The target is a putative AraC family transcriptional regulator from Mycobacteriales: MGISSFHKQFRAVTAMSPIQYQKRIRLQEARLQLFKRPHDIAAVSHSVGYSSASQFSREYRREFGVAPSADALRMRQEGQATA

The starting binder is an antibody Fv: VH: QVQLQQSDAELVKPGASVKISCKASGYIVYLLGLHWVKQKPEQGLEWIGYIKLEDGYKKYNEKFKGKATLTADKSSSTAYMQLNSLTSEDSAVYFCKMLSFDYWGQGTTLTVSS VL: DIVMTQSQKFMSTSLGNRVSVTCKASQNIDTYLAWFQQKPGQSPKTLIYSASVRDSGVPDRFTGSGSGTDFTLTINNVQSEDLAEYFCQQFRRAPLTFGGGTKLEIK

Predicted structure:
């Protein structure tokens, strides 16, 4: 299967390119890791392949509608309340 | 993305028990916890308790100890709430929610009728 | 238990107006407060968490303010879709108690 045909079939099933899908999976994994370690934003971003904190923050906000730091604050407060 | 799907509405008699389920779907969310909330018609919301899917850690509102039992099946990403010794005061809509603020199930209506 | 009080059970307003929904805690809860919107026949939806942080997709006409014991949800430029009930909830300490709710009607 050629690269062009693969991309066409992939988009037909997922409604996005393979690169867009990989970014979405990476960001979803980052959010899950952030739920576990909400004060380790930099470590989380690196663990999912970001070398730039600013790029991570922009893409995270684009995907989830909130900055990673705001999301982490919510997660920390919930953890304290249910401890 | 995360979705919480609750079991269907229940109509039961006083004295019975019921088990309400809440299945998390989308991507892996089994490391997150679930809260349970009660809403009676035209009344406020009450927090019942919390269960972590990862390790089964639980915390109950003291008001609901003995009434509610929280369990989870990590392999199916499903949390359960069993309500015992049902009375008309238990008639309500019950919500599960993931994280305190982000994800709400659709609600499960429980009607306890003689 | 921390008692959350919403003294206004009902409010009525017109499109474009500004309204404020209040919530008072019986003890200091710092900023451990969330606001929810519940439209008729629907599950609640988070508007504000940590007293002042808007959740994803919430219009900026919704603002939260306050800390300690006195909290306010302000809705600027009220729209017809804002017909709902609004609840506060504290998450400073279990049990995680809710306010009694405020129903907003749009004339």
């Amino acid at each position: 299967m050629g690269i062009s045909s693969f991309h066409k079939q992939f988009r037909a099933v997922t409604a996005m390119s393979p690169i867009q899908y990989q970014k979405r999976i990476r960001l979803q994994e980052a959010r899950l890791q952030l739920f576990k370690r909400p004060h380790d934003i930099a470590a989380v971003s690196h663990s999912v392949g970001y070398s730039s904190a600013s790029q991570f923050s922009r893409e995270y906000r684009r995907e989830f509608g909130v900055a990673p730091s705001a999301d982490a604050l919510r997660m920390r407060q919930e953890g304290q309340a249910t401890a | 993305q995360v979705q919480l799907q609750q079991s269907d509405a229940e109509l039961v008699k006083p004295g019975a028990s019921v088990k309400i389920s809440c299945k998390a779907s989308g991507y892996i969310v089994y490391l997150l916890g679930l809260h349970w909330v009660k809403q009676k018609p035209e009344q406020g919301l009450e927090w019942i308790g919390y269960i972590k899917l990862e390790d089964g850690y639980k915390k109950y509102n003291e008001k609901f100890k003995g009434k509610a039992t929280l369990t989870a099946d990590k392999s199916s990403s499903t949390a359960y709430m069993q309500l015992n010794s049902l009375t008309s005061e238990d008639s309500a809509v019950y919500f599960c929610k993931m994280l305190s603020f982000d994800y709400w199930g659709q609600g499960t209506t429980l009607t306890v009728s003689s | 238990d921390i008692v959350m009080t919403q003294s206004q059970k009902f409010m009525s307003t017109s499109l474009g107006n500004r309204v404020s929904v209040t919530c008072k805690a019986s003890q200091n809860i710092d900023t451990y407060l969330a606001w929810f919107q519940q439209k008729p026949g629907q599950s609640p939806k988070t508007l504000i968490y940590s007293a002042s942080v808007r959740d994803s997709g919430v219009p900026d006409r919704f603002t939260g303010s306050g800390s300690g014991t006195d909290f306010t949800l302000t809705i600027n430029n009220v729209q017809s879709e804002d017909l709902a009930e609004y609840f506060c909830q504290q998450f400073r300490r279990a049990p995680l108690t809710f306010g009694g709710g405020t129903k907003l009607e749009i004339k």

Binder residues are marked HC or LC for heavy or light chain and numbered sequentially along each; unmarked residues belong to the target. The site is mostly helical. Leu32 and Phe35 offer a hydrophobic patch to the first HC loop, while Arg74, Gln77 and Glu78 form a polar stretch shared between the two chains. The structures and binding effects described here are all predictions, and they may be mistaken.

The first mutant changes HC tyrosine 50 to arginine, LC serine 56 to leucine and LC arginine 92 to alanine, and it comes out behind in the prediction. In the parent, meaning the best design so far, HC Tyr50 rests on Thr82, LC Ser56 hydrogen-bonds to the Phe64 backbone, and LC Arg92 grazes Ala81. The mutant cannot be placed reliably on the target, so its contacts offer no explanation. It is dropped.

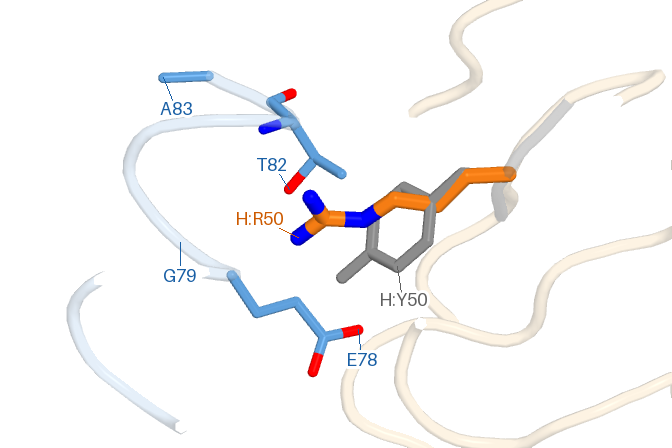
HC tyrosine 50 to arginine, overlaid on the parent's pose, with the old side chain gray, the new one orange, and target Glu78, Gly79, Thr82 and Ala83 blue. Here and below, any dashes link polar atoms that lie close in one sampled model; the description keeps to bonds found in a majority of the models.

Changing LC tyrosine 32 to asparagine puts the mutant ahead in the prediction, and it becomes the parent. The tyrosine lies against Gln77 and Gln80 and hydrogen-bonds to Gln80. Asparagine gives up Gln80, stays against Gln77 and hydrogen-bonds to it instead. A short amide probably suits this spot because it can pair with the glutamine's own amide.

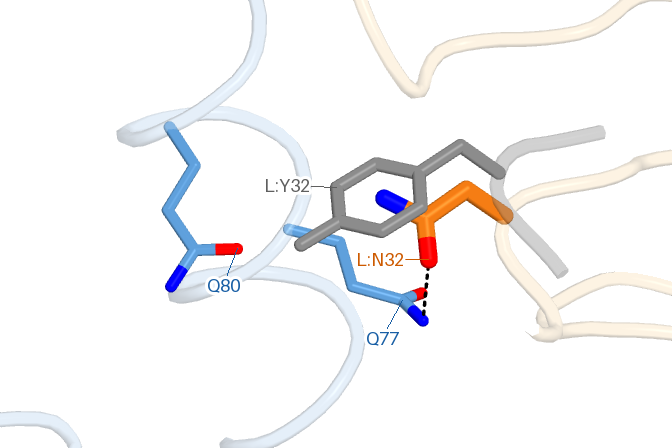
LC tyrosine 32 to asparagine, with target Gln77 and Gln80.

HC leucine 32 to proline comes out level with the parent. Both side chains sit against Phe35, so the compact ring seems an adequate substitute for leucine without adding anything here. Leucine stays.

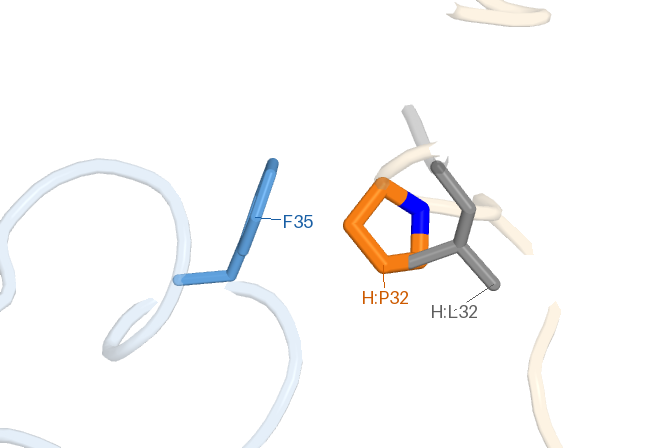
HC leucine 32 to proline, beside target Phe35.

With HC tyrosine 50 to glycine and LC threonine 31 to tyrosine, the prediction falls far behind, and neither is kept. Glycine has no side chain to replace the ring on Thr82. The new LC tyrosine reaches Leu73 but forfeits the threonine's hydrogen bond to Gln77. Either loss could be costly, and this pair does not separate them.

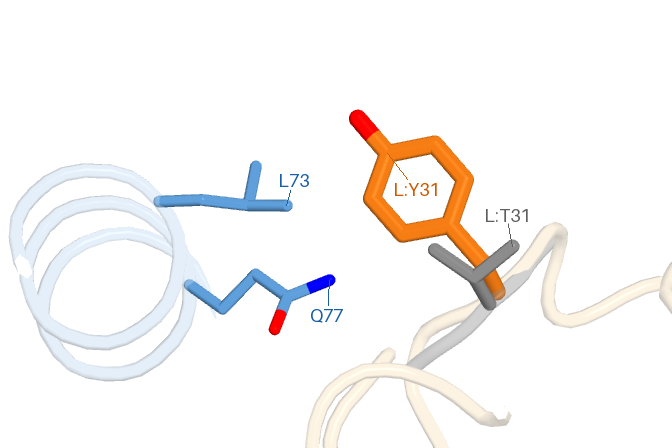
LC threonine 31 to tyrosine, with target Leu73 and Gln77.

LC serine 50 to threonine, LC arginine 93 to tryptophan and LC alanine 94 to tryptophan together come out far behind and are discarded. The parent's LC Ser50 touches Leu73 and hydrogen-bonds to Gln77, while the other two residues only skim Ala81. No dependable bound arrangement emerges for the mutant. Two indoles may crowd the edge of the site, but that is a guess.

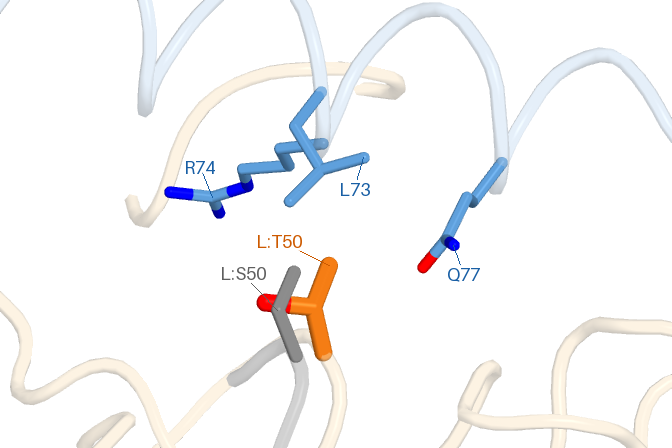
LC serine 50 to threonine, with target Leu73, Arg74 and Gln77.

The next mutant takes HC phenylalanine 101 to glutamate, LC tyrosine 49 to lysine and LC serine 56 to alanine; it lands behind the parent. Glutamate makes a salt bridge to Arg31 but surrenders the ring's packing against Arg31, Phe35 and Met75. Lysine brings positive charge close to Arg31 and Arg74, and alanine loosens the contact with Gly65. The salt bridge from LC Asp55 to Arg74 and a hydrogen bond from HC Ser100 to Glu78 also go. Repulsion and these losses plausibly outweigh some new packing on Leu32 and Phe35, and the parent stands.

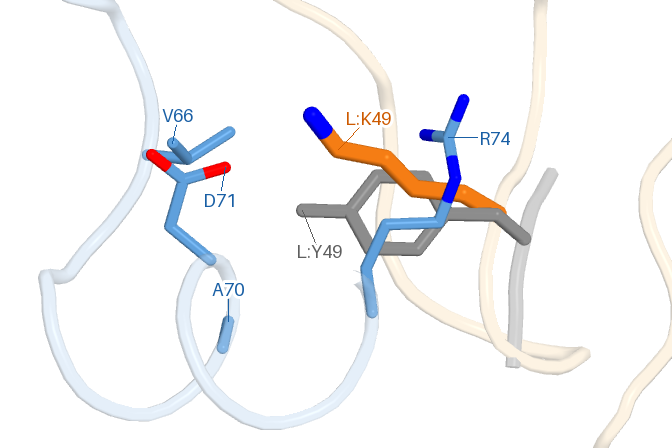
LC tyrosine 49 to lysine, with target Val66, Ala70, Asp71 and Arg74.

HC leucine 31 to phenylalanine leaves the prediction about even and is not adopted. Leucine spans Leu32, Phe35 and Lys36, whereas the ring keeps only Leu32 and Lys36, and LC Phe91 comes away from Gln77. The extra bulk appears tolerated but unrewarded.

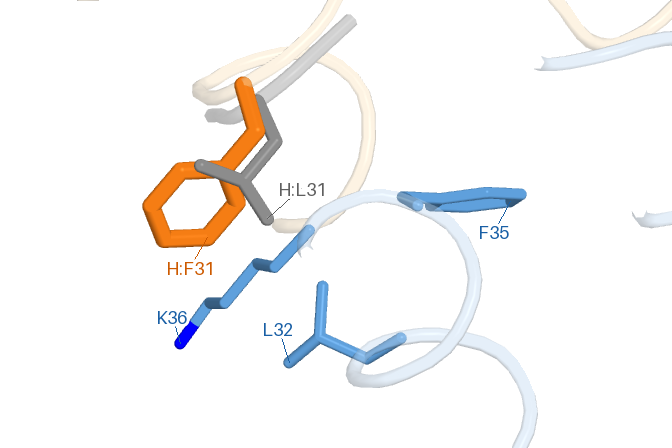
HC leucine 31 to phenylalanine, with target Leu32, Phe35 and Lys36.

Pairing HC leucine 99 to alanine with LC arginine 92 to histidine gives a near tie, so the parent is retained. Alanine loses most of the contact with Glu78, and histidine, like arginine, stays marginal near Ala81. Elsewhere LC Ser56 hydrogen-bonds to the Phe64 backbone, LC Phe91 shifts from Gln77 to Glu78, and HC Leu31 leaves Phe35. These changes may simply cancel.

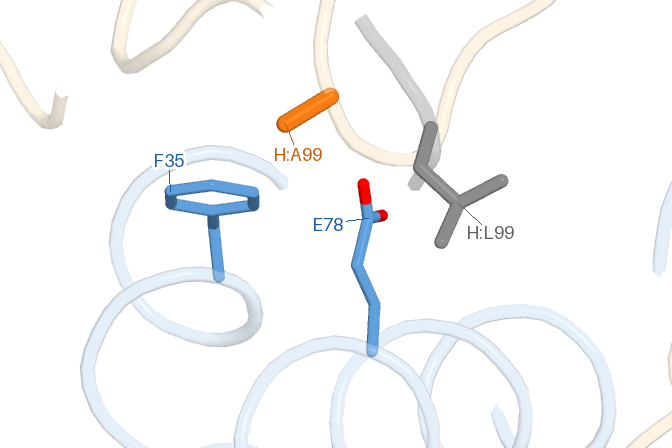
HC leucine 99 to alanine, with target Phe35 and Glu78.

HC phenylalanine 101 to tryptophan comes out neither ahead nor behind. The indole keeps Phe35 and Met75 and exchanges Arg31 for Arg74 and Glu78, while HC Leu31 slips off Leu32. There seems to be room for a larger aromatic, but phenylalanine remains.

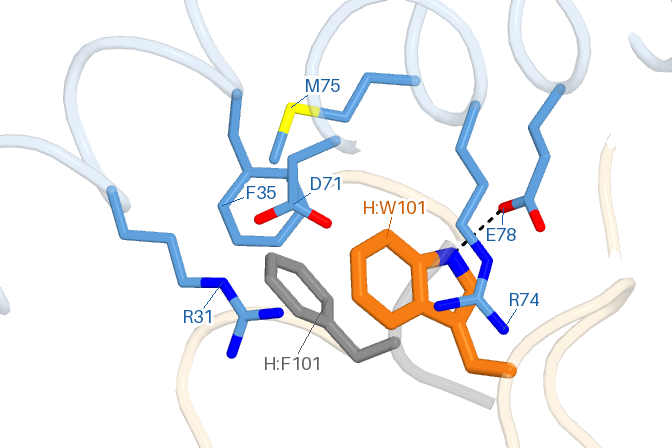
HC phenylalanine 101 to tryptophan, with target Arg31, Phe35, Arg74, Met75 and Glu78.

When HC lysine 59 goes to arginine and LC asparagine 32 to serine, the prediction is about unchanged, and neither carries forward. Arginine preserves the hydrogen bond to the Ala83 backbone. Serine loses the bond to Gln77 and only brushes that residue. This tempers the earlier reading of LC Asn32: shedding the bulky tyrosine may matter as much as the new bond, unless the arginine is masking a loss.

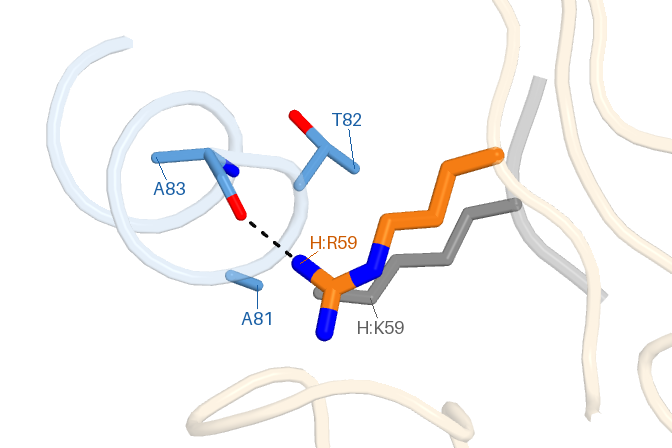
HC lysine 59 to arginine, with target Ala81, Thr82 and Ala83.

HC leucine 32 to isoleucine finishes level and is set aside. Isoleucine meets Phe35 as leucine and proline do, which suggests that several modest nonpolar shapes will serve.

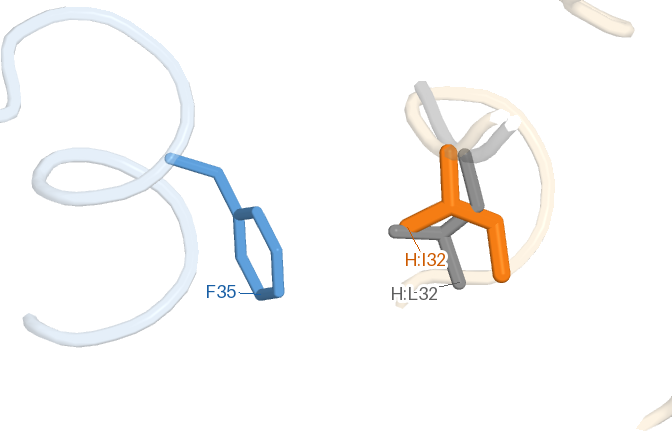
HC leucine 32 to isoleucine, beside target Phe35.

A mutant combining HC histidine 35 to leucine, HC phenylalanine 101 to tyrosine and LC phenylalanine 91 to alanine comes out behind in the prediction and is dropped. Leucine cannot make the histidine's hydrogen bond to Glu78. Tyrosine holds Arg31 but loses Phe35 and Met75, and alanine hardly reaches Gln77, where the old ring rested. Polar and hydrophobic contacts thin out together, so no single mutation can be blamed.

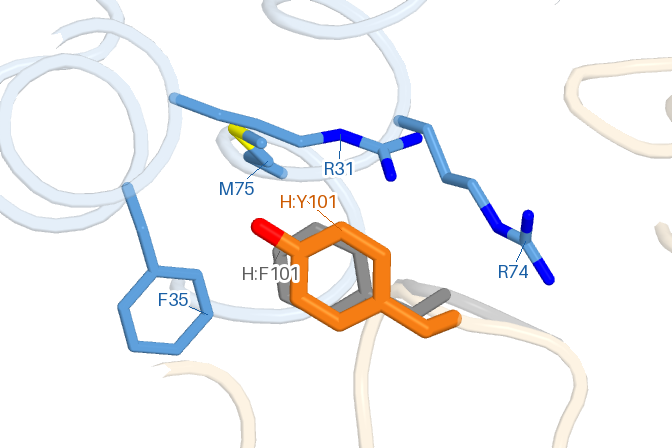
HC phenylalanine 101 to tyrosine, with target Arg31, Phe35, Arg74 and Met75.

HC tyrosine 30 to asparagine, LC phenylalanine 91 to isoleucine and LC alanine 94 to threonine move the prediction ahead, and all three enter the parent. Their own contacts do not explain it. The HC position loses a faint touch on Leu32, isoleucine only skims Gln77 and Ala81 where the ring pressed on Gln77, and threonine is as marginal at Ala81 as alanine. The benefit may be indirect, since HC Tyr27 now settles on Leu32, LC Tyr49 reaches Ala70, and LC Ser56 hydrogen-bonds to the Phe64 backbone.

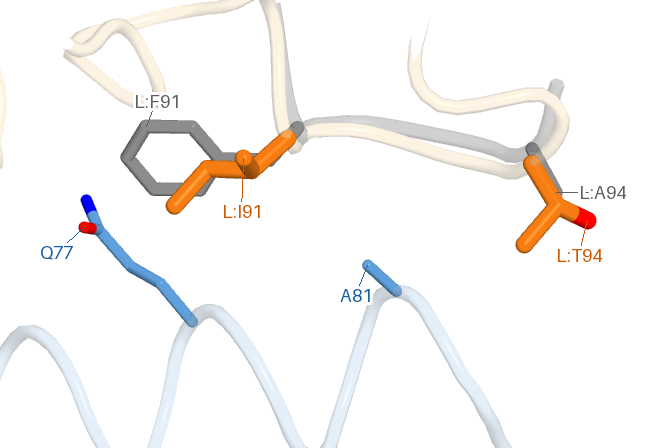
LC phenylalanine 91 to isoleucine and LC alanine 94 to threonine, with target Gln77 and Ala81.

HC leucine 32 to proline, now with LC valine 53 to isoleucine, comes out ahead, and both are kept. In this parent the leucine has no stable contact with the target, and proline restores the one with Phe35. Isoleucine, a carbon larger than valine, turns a glancing approach to Ala70 into proper packing. Proline alone is neutral in the earlier background, which hints at the isoleucine, but the parent has changed and either could contribute.

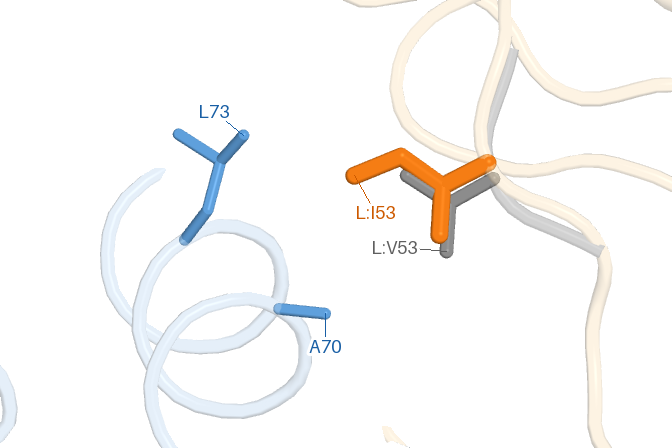
LC valine 53 to isoleucine, with target Ala70 and Leu73.

For HC leucine 99 to methionine the prediction is level, so leucine stays. Both lie against Glu78, while neighboring HC Ser100 trades packing on Arg74 for Phe35. Taken with the alanine mutant, this suggests a permissive position.

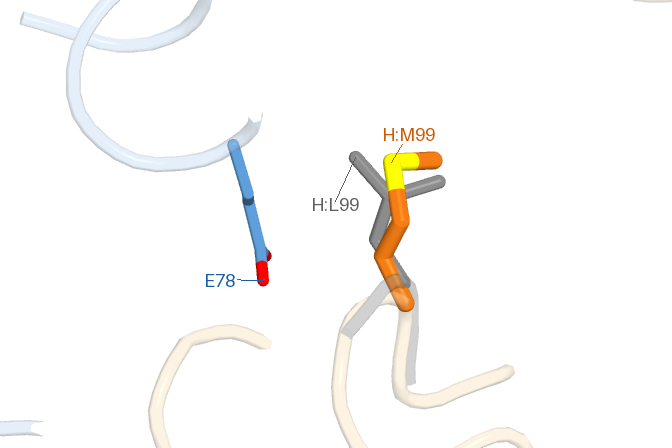
HC leucine 99 to methionine, beside target Glu78.

HC glycine 33 to lysine, HC phenylalanine 101 to tyrosine and LC serine 56 to methionine leave the mutant behind the parent, and none is kept. Where glycine only grazes Glu78, lysine lies along Thr82 and hydrogen-bonds to it. Tyrosine retains the phenylalanine's partners, methionine adds Phe64 to Gly65, and LC Thr94 engages Ala81 and Thr82. However, HC Ser100 loses both its packing on Arg74 and its hydrogen bond to that backbone. Gains at the rim may not repay a loss at the center, or the tyrosine hydroxyl may be costly to bury.

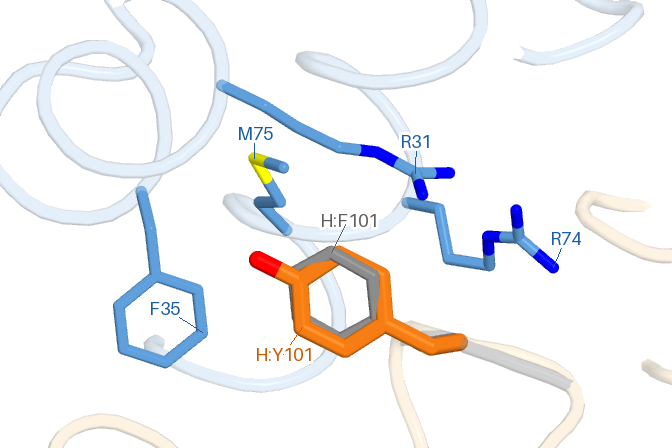
HC phenylalanine 101 to tyrosine, among target Arg31, Phe35, Arg74 and Met75.

The best design overall carries HC Asn30 and Pro32 with LC Asn32, Ile53, Ile91 and Thr94. It comes out far ahead of the start in the prediction, with a confidently modelled interface: VH: QVQLQQSDAELVKPGASVKISCKASGYIVNLPGLHWVKQKPEQGLEWIGYIKLEDGYKKYNEKFKGKATLTADKSSSTAYMQLNSLTSEDSAVYFCKMLSFDYWGQGTTLTVSS VL: DIVMTQSQKFMSTSLGNRVSVTCKASQNIDTNLAWFQQKPGQSPKTLIYSASIRDSGVPDRFTGSGSGTDFTLTINNVQSEDLAEYFCQQIRRTPLTFGGGTKLEIK

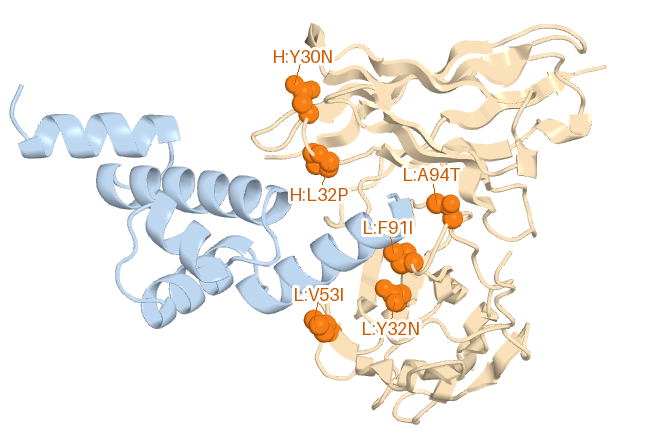
The whole final complex, with the target pale blue, the binder pale orange and the side chains that differ from the start as orange spheres.

Against this target, the predictions favor nonpolar cover for Leu32, Phe35 and Met75, supplied by HC Tyr27, Ile28, Leu31 and Pro32 and by phenylalanine or tryptophan at HC 101. Along the polar stretch they favor compact, complementary partners: HC His35 and Ser100 for Glu78, LC Asp55 and HC Ser100 for Arg74, and LC Thr31, Asn32 and Ser50 for Gln77. At the edges, the favored design sets LC Tyr49 and Ile53 against Ala70, keeps the HC Tyr50 ring on Thr82, and reaches the Ala83 backbone with a long basic side chain at HC 59.

The warnings are less certain, because every mutant that falls behind carries several mutations. The predictions lean against positive charge near Arg31 and Arg74, large aromatics around Gln77 and Ala81, polar groups at HC 101, and removing the ring at HC 50. They also favor preserving the bonds to Arg74 and Glu78 over collecting extra contacts at the rim.